# Edits to an antibody Fv directed at a MerR family regulator

Target, a MerR family transcriptional regulator from Pseudomonadota: MKIGELAHLSGLTPSRIRFYERIGLLKTVDRRPNGYRTYPQQAVMILGLITTAQRAGFTLDEIRTLLPPDLEHWTMLY

Starting Fv, numbered sequentially along each chain: VH: QVQLQQSGPELVRPGVSVKISCKGSGYNSKKSSIHWVKQSHAESLEWIGVIVPSNGNTNYNQKFKDKATMTVDISSSTAYLELARLTSEDSAIYYCARASITLLGFGYWGQGTLVTVSS VL: DIVMTQTPKFLLVSAGDKVTITCKASQSPGLPVTWYQQKPGQSPKLLIYYTSNRYTGVPDRFTGSGYGTDFTFTISTVQAEDLAVYFCQQEYSNPPTFGGGTKVEIK

Predicted complex (target, then binder):
């Protein structure tokens, strides 16, 4: 999906999404030849996890450190 | 395995305080947040707040800011909710719930603690 | 606060019936929405997270969907064991808020 659709589905601004990418929190980004980014469906859930963790009181550094390894493990919990 | 065991029911008089405990076994404090939820009746759930044990950060629902105090004792893997200056409106079942940084929603809940404030 | 308006408040159904519960958020965006089941005398259990994902061990008769401010939870063929109160929840804006609940009873 394009950044506009991702922003709509996540309730975030495009600039906020790009901020998360820049600081390494959003790690699933594909680039198109025209310079536009496309995002996999998982990006919507990842943004939900990031924003929920921030509101709970996790720091951005904690989220960056803890989130990727545990995302792989949550699919095994089903 | 995450299991949340809450302290037993409380019957108290108006104006006193109560402190509810929530002990987790197998708890990973770095990835977890502990939430507290009030259930006044079968169809009324209210979020009280959240505490992140690894850094001590708390966020309270503004409605409960002057009512509730959340703490954690990491060495015993126990979270606490203290409710101050109780009134009959505070009579409810209080739940602790655990969320993980990797799962949206509250995946694990304690059994609940009934607090009854007698007039 | 985001108000989650849940309808209906009460359903009396027969086993095998389809149950549909609606949750409307007072403001957009309404993602993620979580659904809980609370059986009599028990604590809530997570059924659906992120609007449409079933939690581990949740039967496929339970589904969730929705977009924007409008969310739906469905039990395709209700069973006697599904007697419970069902709650929606939002947690993308503090404070997290719950719907008023839907009590499902089986004839």
């Amino acid at each position: 999906m394009k950044i506009g659709e991702l922003a709509h589905l996540s309730g975030l601004t495009p600039s906020r999404i790009r901020f998360y990418e820049r600081i390494g929190l959003l790690k699933t980004v594909d680039r198109r030849p025209n310079g536009y980014r496309t995002y996999p469906q998982q990006a919507v859930m990842i943004l939900g996890l990031i924003t929920t963790a921030q509101r709970a009181g996790f720091t951005l550094d904690e989220i960056r450190t803890l989130l990727p390894p545990d995302l792989e493990h949550w699919t095994m919990l089903y | 395995q995450v299991q949340l065991q809450q302290s037993g029911p409380e019957l108290v008089r108006p104006g006193v305080s109560v402190k509810i405990s929530c002990k987790g076994s197998g708890y990973n404090s770095k990835k977890s947040s502990i939430h507290w939820v009030k259930q006044s009746h079968a169809e009324s759930l209210e979020w009280i707040g959240v505490i992140v044990p690894s850094n001590g950060n708390t966020n309270y629902n503004q409605k409960f800011k002057d009512k509730a105090t959340m703490t954690v004792d990491i060495s015993s893997s126990t979270a606490y909710l203290e409710l101050a200056r109780l009134t009959s409106e505070d009579s409810a079942i209080y739940y602790c719930a655990r969320a993980s940084i990797t799962l949206l929603g509250f995946g694990y809940w304690g059994q609940g603690t009934l607090v009854t404030v007698s007039s | 606060d985001i108000v989650m308006t849940q309808t209906p408040k009460f359903l009396l159904v027969s086993a095998g019936d389809k149950v549909t519960i609606t949750c409307k958020a007072s403001q957009s965006p309404g993602l993620p929405v979580t659904w809980y089941q609370q059986k009599p005398g028990q604590s809530p259990k997570l059924l659906i997270y992120y609007t449409s994902n079933r939690y581990t061990g949740v039967p496929d008769r339970f589904t969730g969907s929705g977009y924007g401010t409008d969310f739906t939870f469905t039990i395709s063929t209700v069973q006697a064991e599904d007697l419970a109160v069902y709650f929606c929840q939002q947690e993308y804006s503090n404070p997290p808020t719950f719907g008023g609940g839907t009590k499902v009873e089986i004839k």

All structures and binding outcomes here were computational predictions, and none was measured experimentally.

## Candidate 1: VL N53Y

VL N53, in CDR-L2, grazed target M45. Tyrosine here was predicted to destabilize the complex severely. No reliable pose emerged, and so marginal an original contact did not explain why.

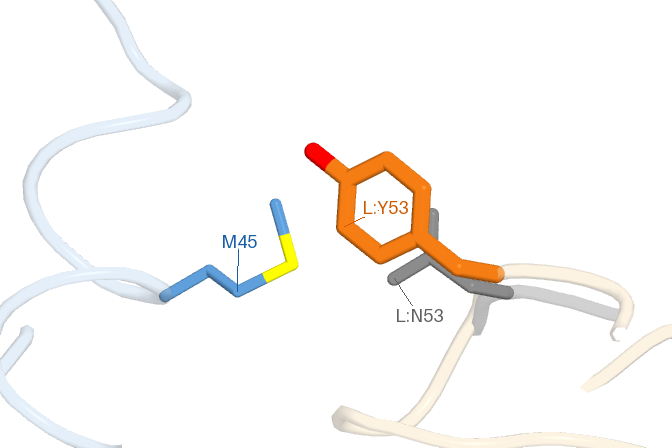
VL N53Y beside target M45, with the old side chain gray, the new one orange and target residues blue. In every panel, a dashed line is a polar contact in that particular model; the discussion ignores those that don't recur across predictions.

## Candidate 2: VL P96D

VL P96, in CDR-L3, had no stable target contact. Aspartate was predicted to be beneficial, and this candidate became the template. VL D96 formed a salt bridge with target R55, and VH V52 gained packing on target A56. Pairing the arginine with an opposite charge probably accounted for the improvement.

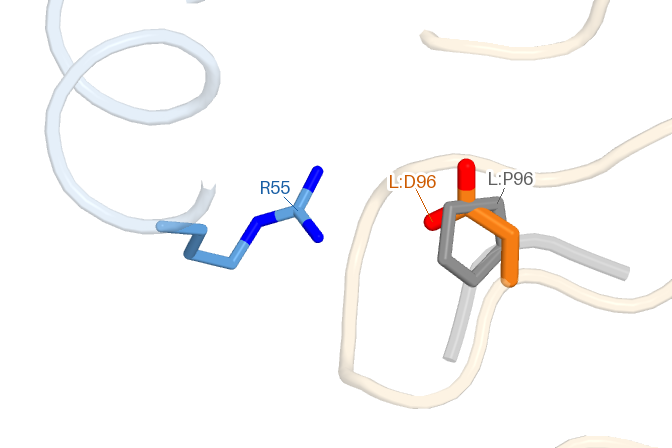
VL P96D with target R55.

## Candidate 3: VH I101L + VL E91L + VL Y92P

VH I101, in CDR-H3, packed against target A53, F58, I63, L66 and L67. The backbones of VL E91 and Y92 hydrogen-bonded to target R55, and Y92 also bonded to the target G11 backbone. The combination was predicted to be strongly deleterious and gave no dependable pose. Leucine may have fitted the hydrophobic patch poorly, or proline may have distorted CDR-L3.

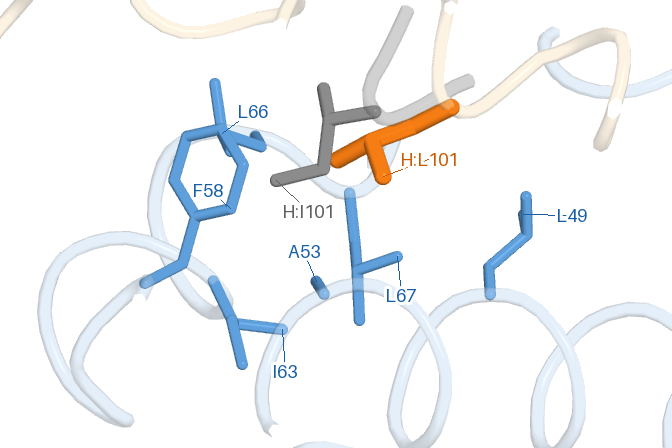
VH I101L among target L49, A53, F58, I63, L66 and L67.

## Candidate 4: VH T102P + VL Y49M + VL Y50M + VL N94G

VH T102 packed on target L67, and its backbone hydrogen-bonded to target Y78. VL Y49 and Y50 lay against target M45, with Y50 also packing on target V44 and bonding to its backbone. VL N94 skimmed target R55.

These edits were predicted to destabilize the complex. Both methionines reached target Y78, but the bond and packing at V44 vanished. VH P102 made no lasting contact, VH I101 lost target I63 and L67, and VH V52 lost target A56. Proline, which lacks a backbone NH, may have unsettled CDR-H3, although no edit was isolated.

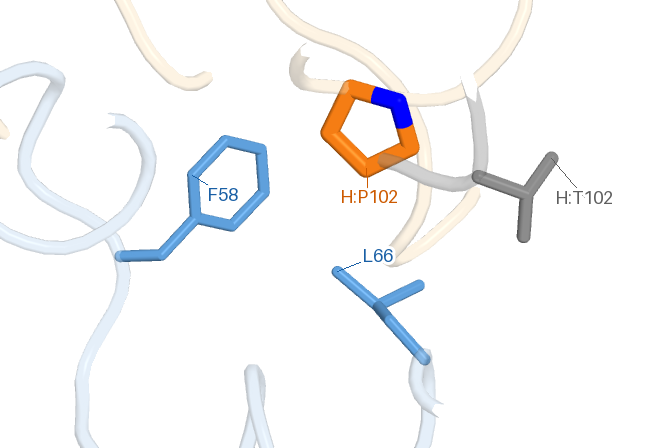
VH T102P near target F58 and L66, with the old binder superposed on the new pose.

## Candidate 5: VH S33W

VH S33, in CDR-H1, rested against target F58. The prediction for tryptophan was strongly deleterious, with no credible pose. A site suited to serine probably had no room for an indole ring.

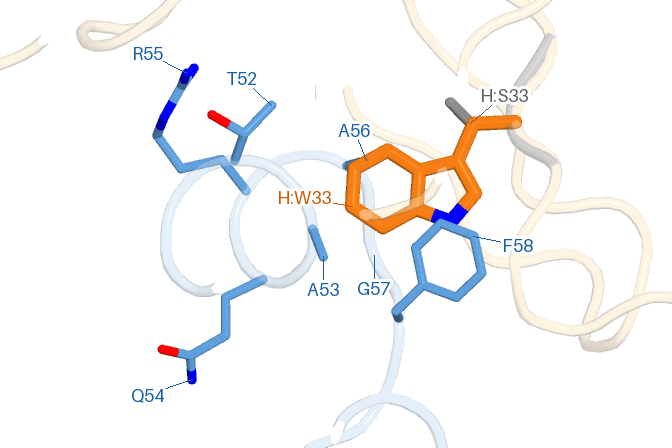
VH S33W superposed on the template's pose, with target T52 through F58.

## Candidate 6: VH V50I

VH V50, in CDR-H2, packed against target A56. Isoleucine was predicted to destabilize the complex greatly, and the pose became uncertain. Since the edit added only one carbon, the packing here was probably already tight.

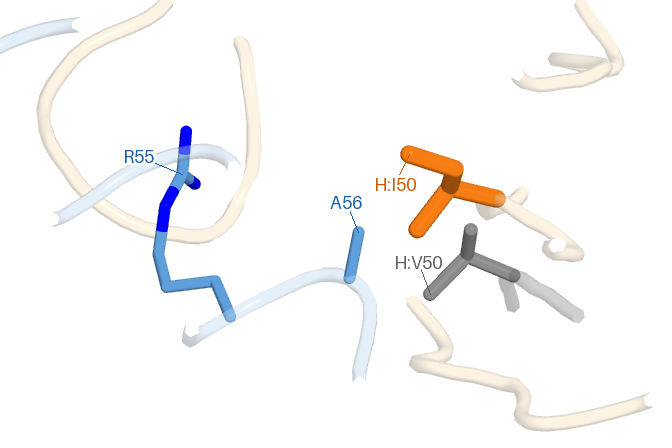
VH V50I with target R55 and A56.

## Candidate 7: VH K30D

VH K30, in CDR-H1, lightly touched target F58 and L66. Aspartate was predicted to be deleterious. It held no persistent contact, and VH I101 lost target F58 and L67. A short, acidic side chain probably suited this hydrophobic edge less well than lysine's long aliphatic stem.

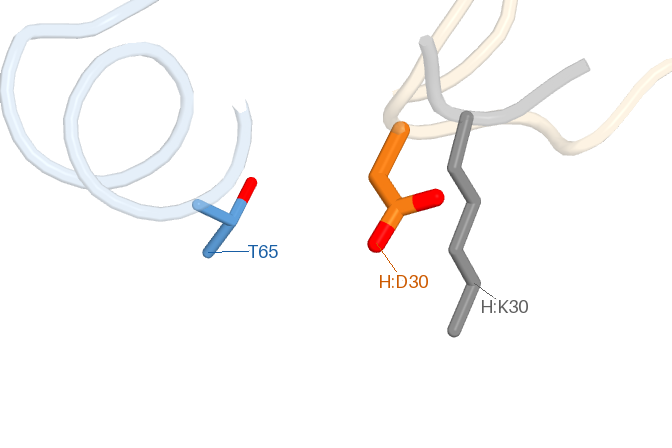
VH K30D near target T65.

## Candidate 8: VH L104F + VL Y50F + VL Y92R

VH L104 packed on target G48, L49 and T52. VL Y50 contacted target V44 and M45, while VL Y92 hydrogen-bonded to target G11 and R55. Together the edits were predicted to stabilize the complex, and all three entered the template.

VH F104 covered target M45, G48 and L49, and neighboring VH L103 gained target Y78. VL F50 kept its packing without the hydrogen bond to V44, and VL R92 kept only the G11 bond. Better aromatic coverage of the helix around M45 was a plausible cause, but the contributions could not be separated.

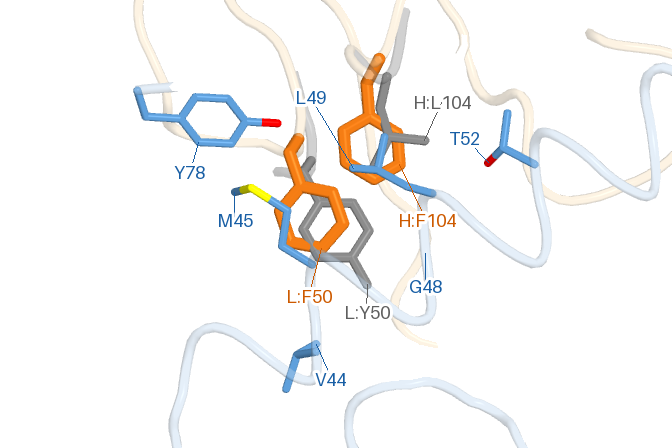
VH L104F + VL Y50F with target V44, M45, G48, L49, T52 and Y78.

## Candidate 9: VH S32N + VH S33N + VH I101Y

VH S32 grazed target F58, VH S33 packed on it, and VH I101 occupied the adjoining hydrophobic patch. A large destabilization was predicted, and no pose was trustworthy. All three replacements were bigger, so crowding around F58 was a likely cause.

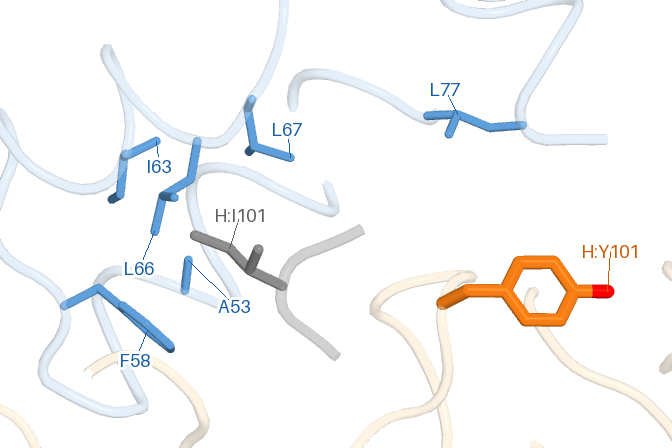
VH I101Y superposed on the template's pose, with target A53, F58, I63, L66, L67 and L77.

## Candidate 10: VH S32D

VH S32 made only glancing contact with target F58. Aspartate was predicted to be neutral, so the template was retained. The contact stayed marginal, while VH K30 gained packing on target L66. Position 32 appeared peripheral enough to tolerate a charge.

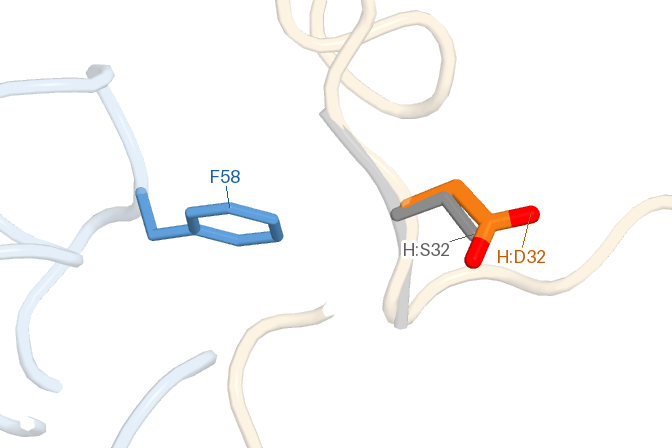
VH S32D beside target F58.

## Candidate 11: VH S32T + VH S33P + VH N59A + VL F50Y

VH S32 and S33 bordered target F58, VH N59 hydrogen-bonded to the target R55 backbone, and VL F50 packed on target V44 and M45. This candidate was predicted to be highly deleterious and lacked a reliable pose. Tyrosine had been accommodated at VL 50 before, making proline in CDR-H1 or removal of the N59 amide the likelier causes.

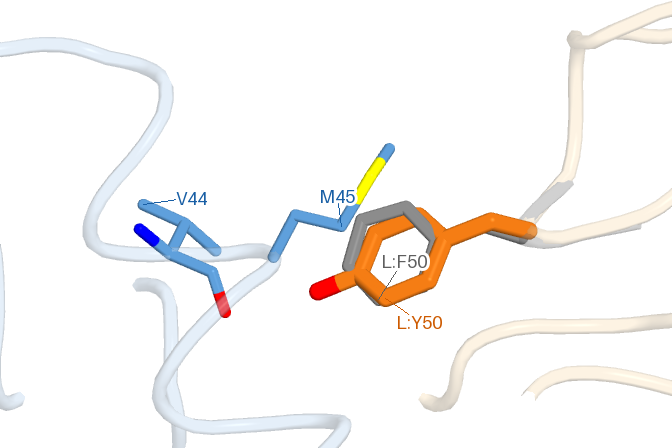
VL F50Y superposed on the template's pose, with target V44 and M45.

## Candidate 12: VH S33E + VH N55Q + VL P29E + VL F50L

VH N55, in CDR-H2, hydrogen-bonded to target E62 and the target G57 backbone. VH S33 met target F58, VL F50 covered target V44 and M45, and VL P29 had no regular contact. The set was predicted to destabilize the complex sharply, leaving the pose unresolved. Glutamate beside F58, or an amide extended beyond its bonding partners, could have been responsible.

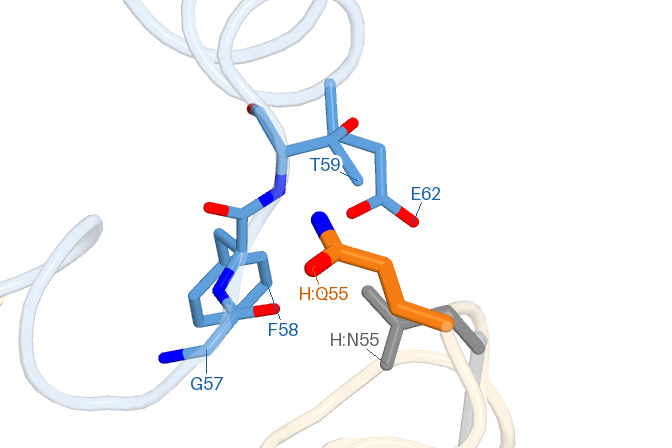
VH N55Q superposed on the template's pose, with target G57, F58, T59 and E62.

## Candidate 13: VL G30A

VL G30, in CDR-L1, brushed target L9. The predicted effect of alanine was neutral, and the template stood. VL A30 made no consistent contact, suggesting that its methyl added little. New hydrogen bonds from VH N59 to the target A56 backbone and from the VH F104 backbone to target Y78 brought no net gain.

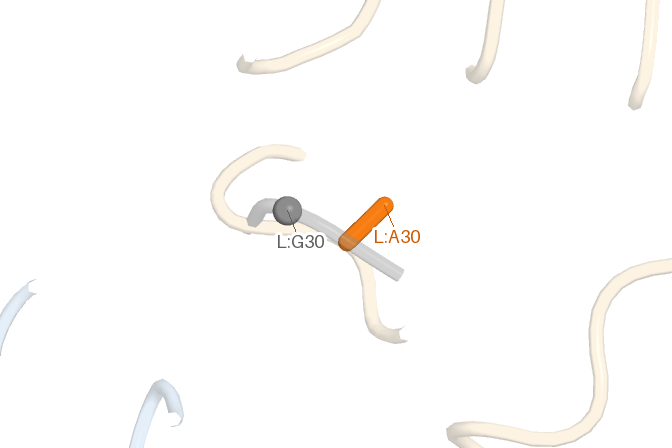
VL G30A, with no target residue close enough to draw.

## Candidate 14: VH S33W + VH N57L + VL E91M + VL N94S

VH S33 packed on target F58, and VH N57 hydrogen-bonded to the target G57 backbone. VL E91 bonded to target R55 through its backbone, and VL N94 grazed that arginine. The edits were predicted to be severely deleterious, with no convincing pose. VH S33W had behaved similarly alone and may have sufficed, so little could be learned about the others.

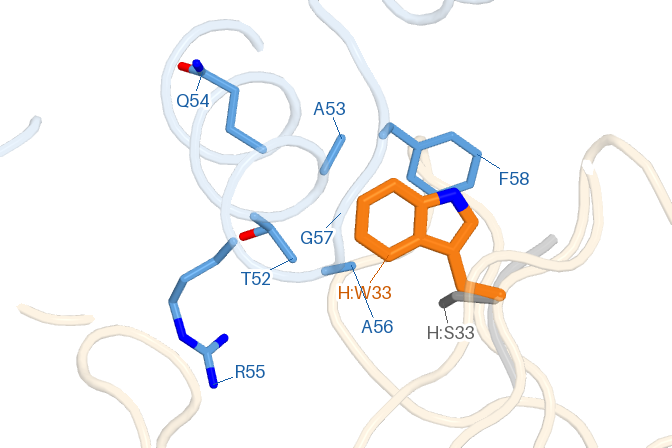
VH S33W superposed on the template's pose, alongside target T52 through F58.

## Candidate 15: VL N53Y

In the current template, VL N53 still only skimmed target M45. Tyrosine was predicted to be neutral and was not adopted. Its ring packed on M45 without evident benefit. The contrast with candidate 1 suggested that the intervening edits had made the interface more tolerant.

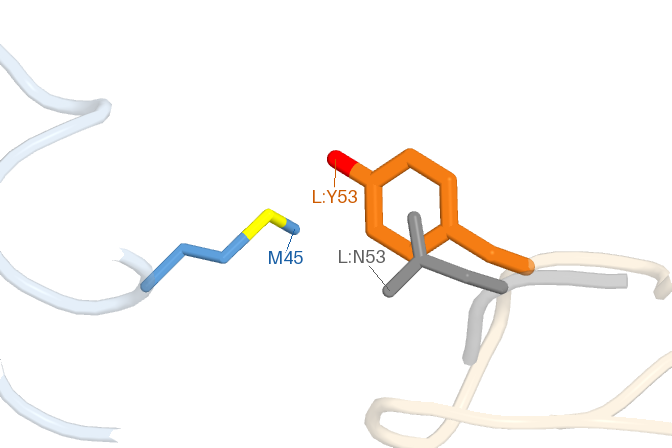
VL N53Y with target M45.

## Candidate 16: VL G30A + VL P32K + VL Y49A + VL N53Y

VL G30 and N53 lightly touched target L9 and M45, respectively. VL P32 had no stable contact, and framework residue VL Y49 packed on target Y78. This combination was predicted to stabilize the complex and became the template.

VL K32 packed on target G48 and hydrogen-bonded to its backbone and to target T51 and T52. VL Y53 packed on M45, VL A30 grazed target L9, S10 and G11, and VL A49 largely released Y78. VH K30 gained target L66, and VH L103 gained target L77. Because G30A and N53Y had each been neutral, the lysine's bonds were an attractive explanation, though Y49A or cooperation among the edits could also have mattered.

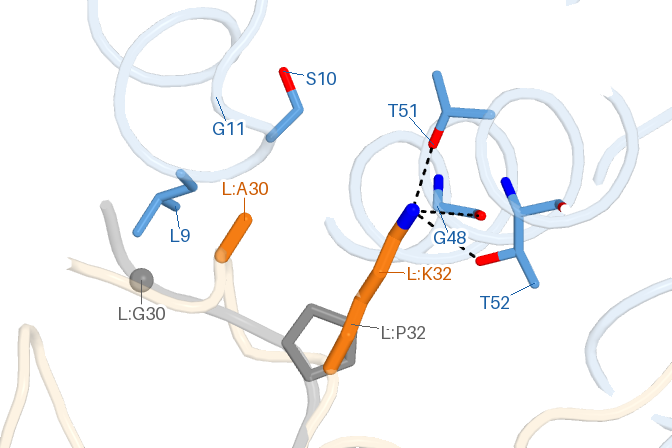
VL P32K + VL G30A with target L9, S10, G11, G48, T51 and T52.

## Final design and interface preferences

Candidate 16 was the best overall, with a confidently modelled interface and a predicted complex far more stable than the starting one. It carried VH L104F and VL G30A + P32K + Y49A + Y50F + N53Y + Y92R + P96D.

Final sequence: VH: QVQLQQSGPELVRPGVSVKISCKGSGYNSKKSSIHWVKQSHAESLEWIGVIVPSNGNTNYNQKFKDKATMTVDISSSTAYLELARLTSEDSAIYYCARASITLFGFGYWGQGTLVTVSS VL: DIVMTQTPKFLLVSAGDKVTITCKASQSPALKVTWYQQKPGQSPKLLIAFTSYRYTGVPDRFTGSGYGTDFTFTISTVQAEDLAVYFCQQERSNPDTFGGGTKVEIK

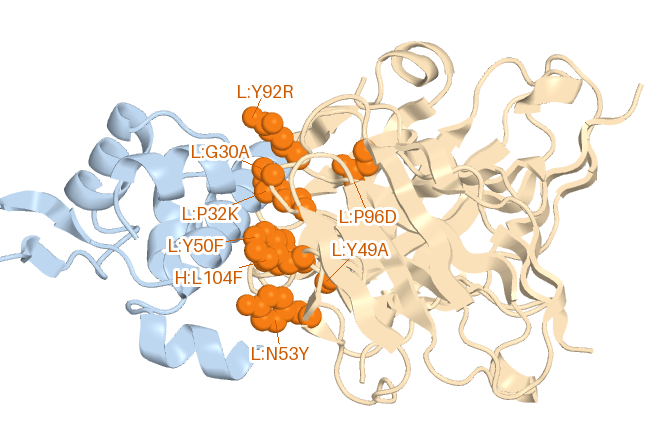
The final complex, with the target pale blue, the binder pale orange and side chains that differ from the start as orange spheres.

The predictions favored an acidic partner for target R55 at VL 96, the only improvement isolated by a single edit. As parts of combinations, they favored phenylalanines at VH 104 and VL 50 against target V44, M45, G48 and L49, and a long hydrogen-bond donor at VL 32 for target G48, T51 and T52.

The best-scoring arrangement also kept isoleucine at VH 101 in the hydrophobic patch around target F58, and asparagines at VH 55, 57 and 59 bonding to the target R55–G57 backbone and E62. Serine at VH 33 and valine at VH 50 appeared to leave no spare room against target F58 and A56. The predictions argued against added bulk at those two positions, against aspartate at VH 30 and, less certainly, against new prolines in the contacting loops.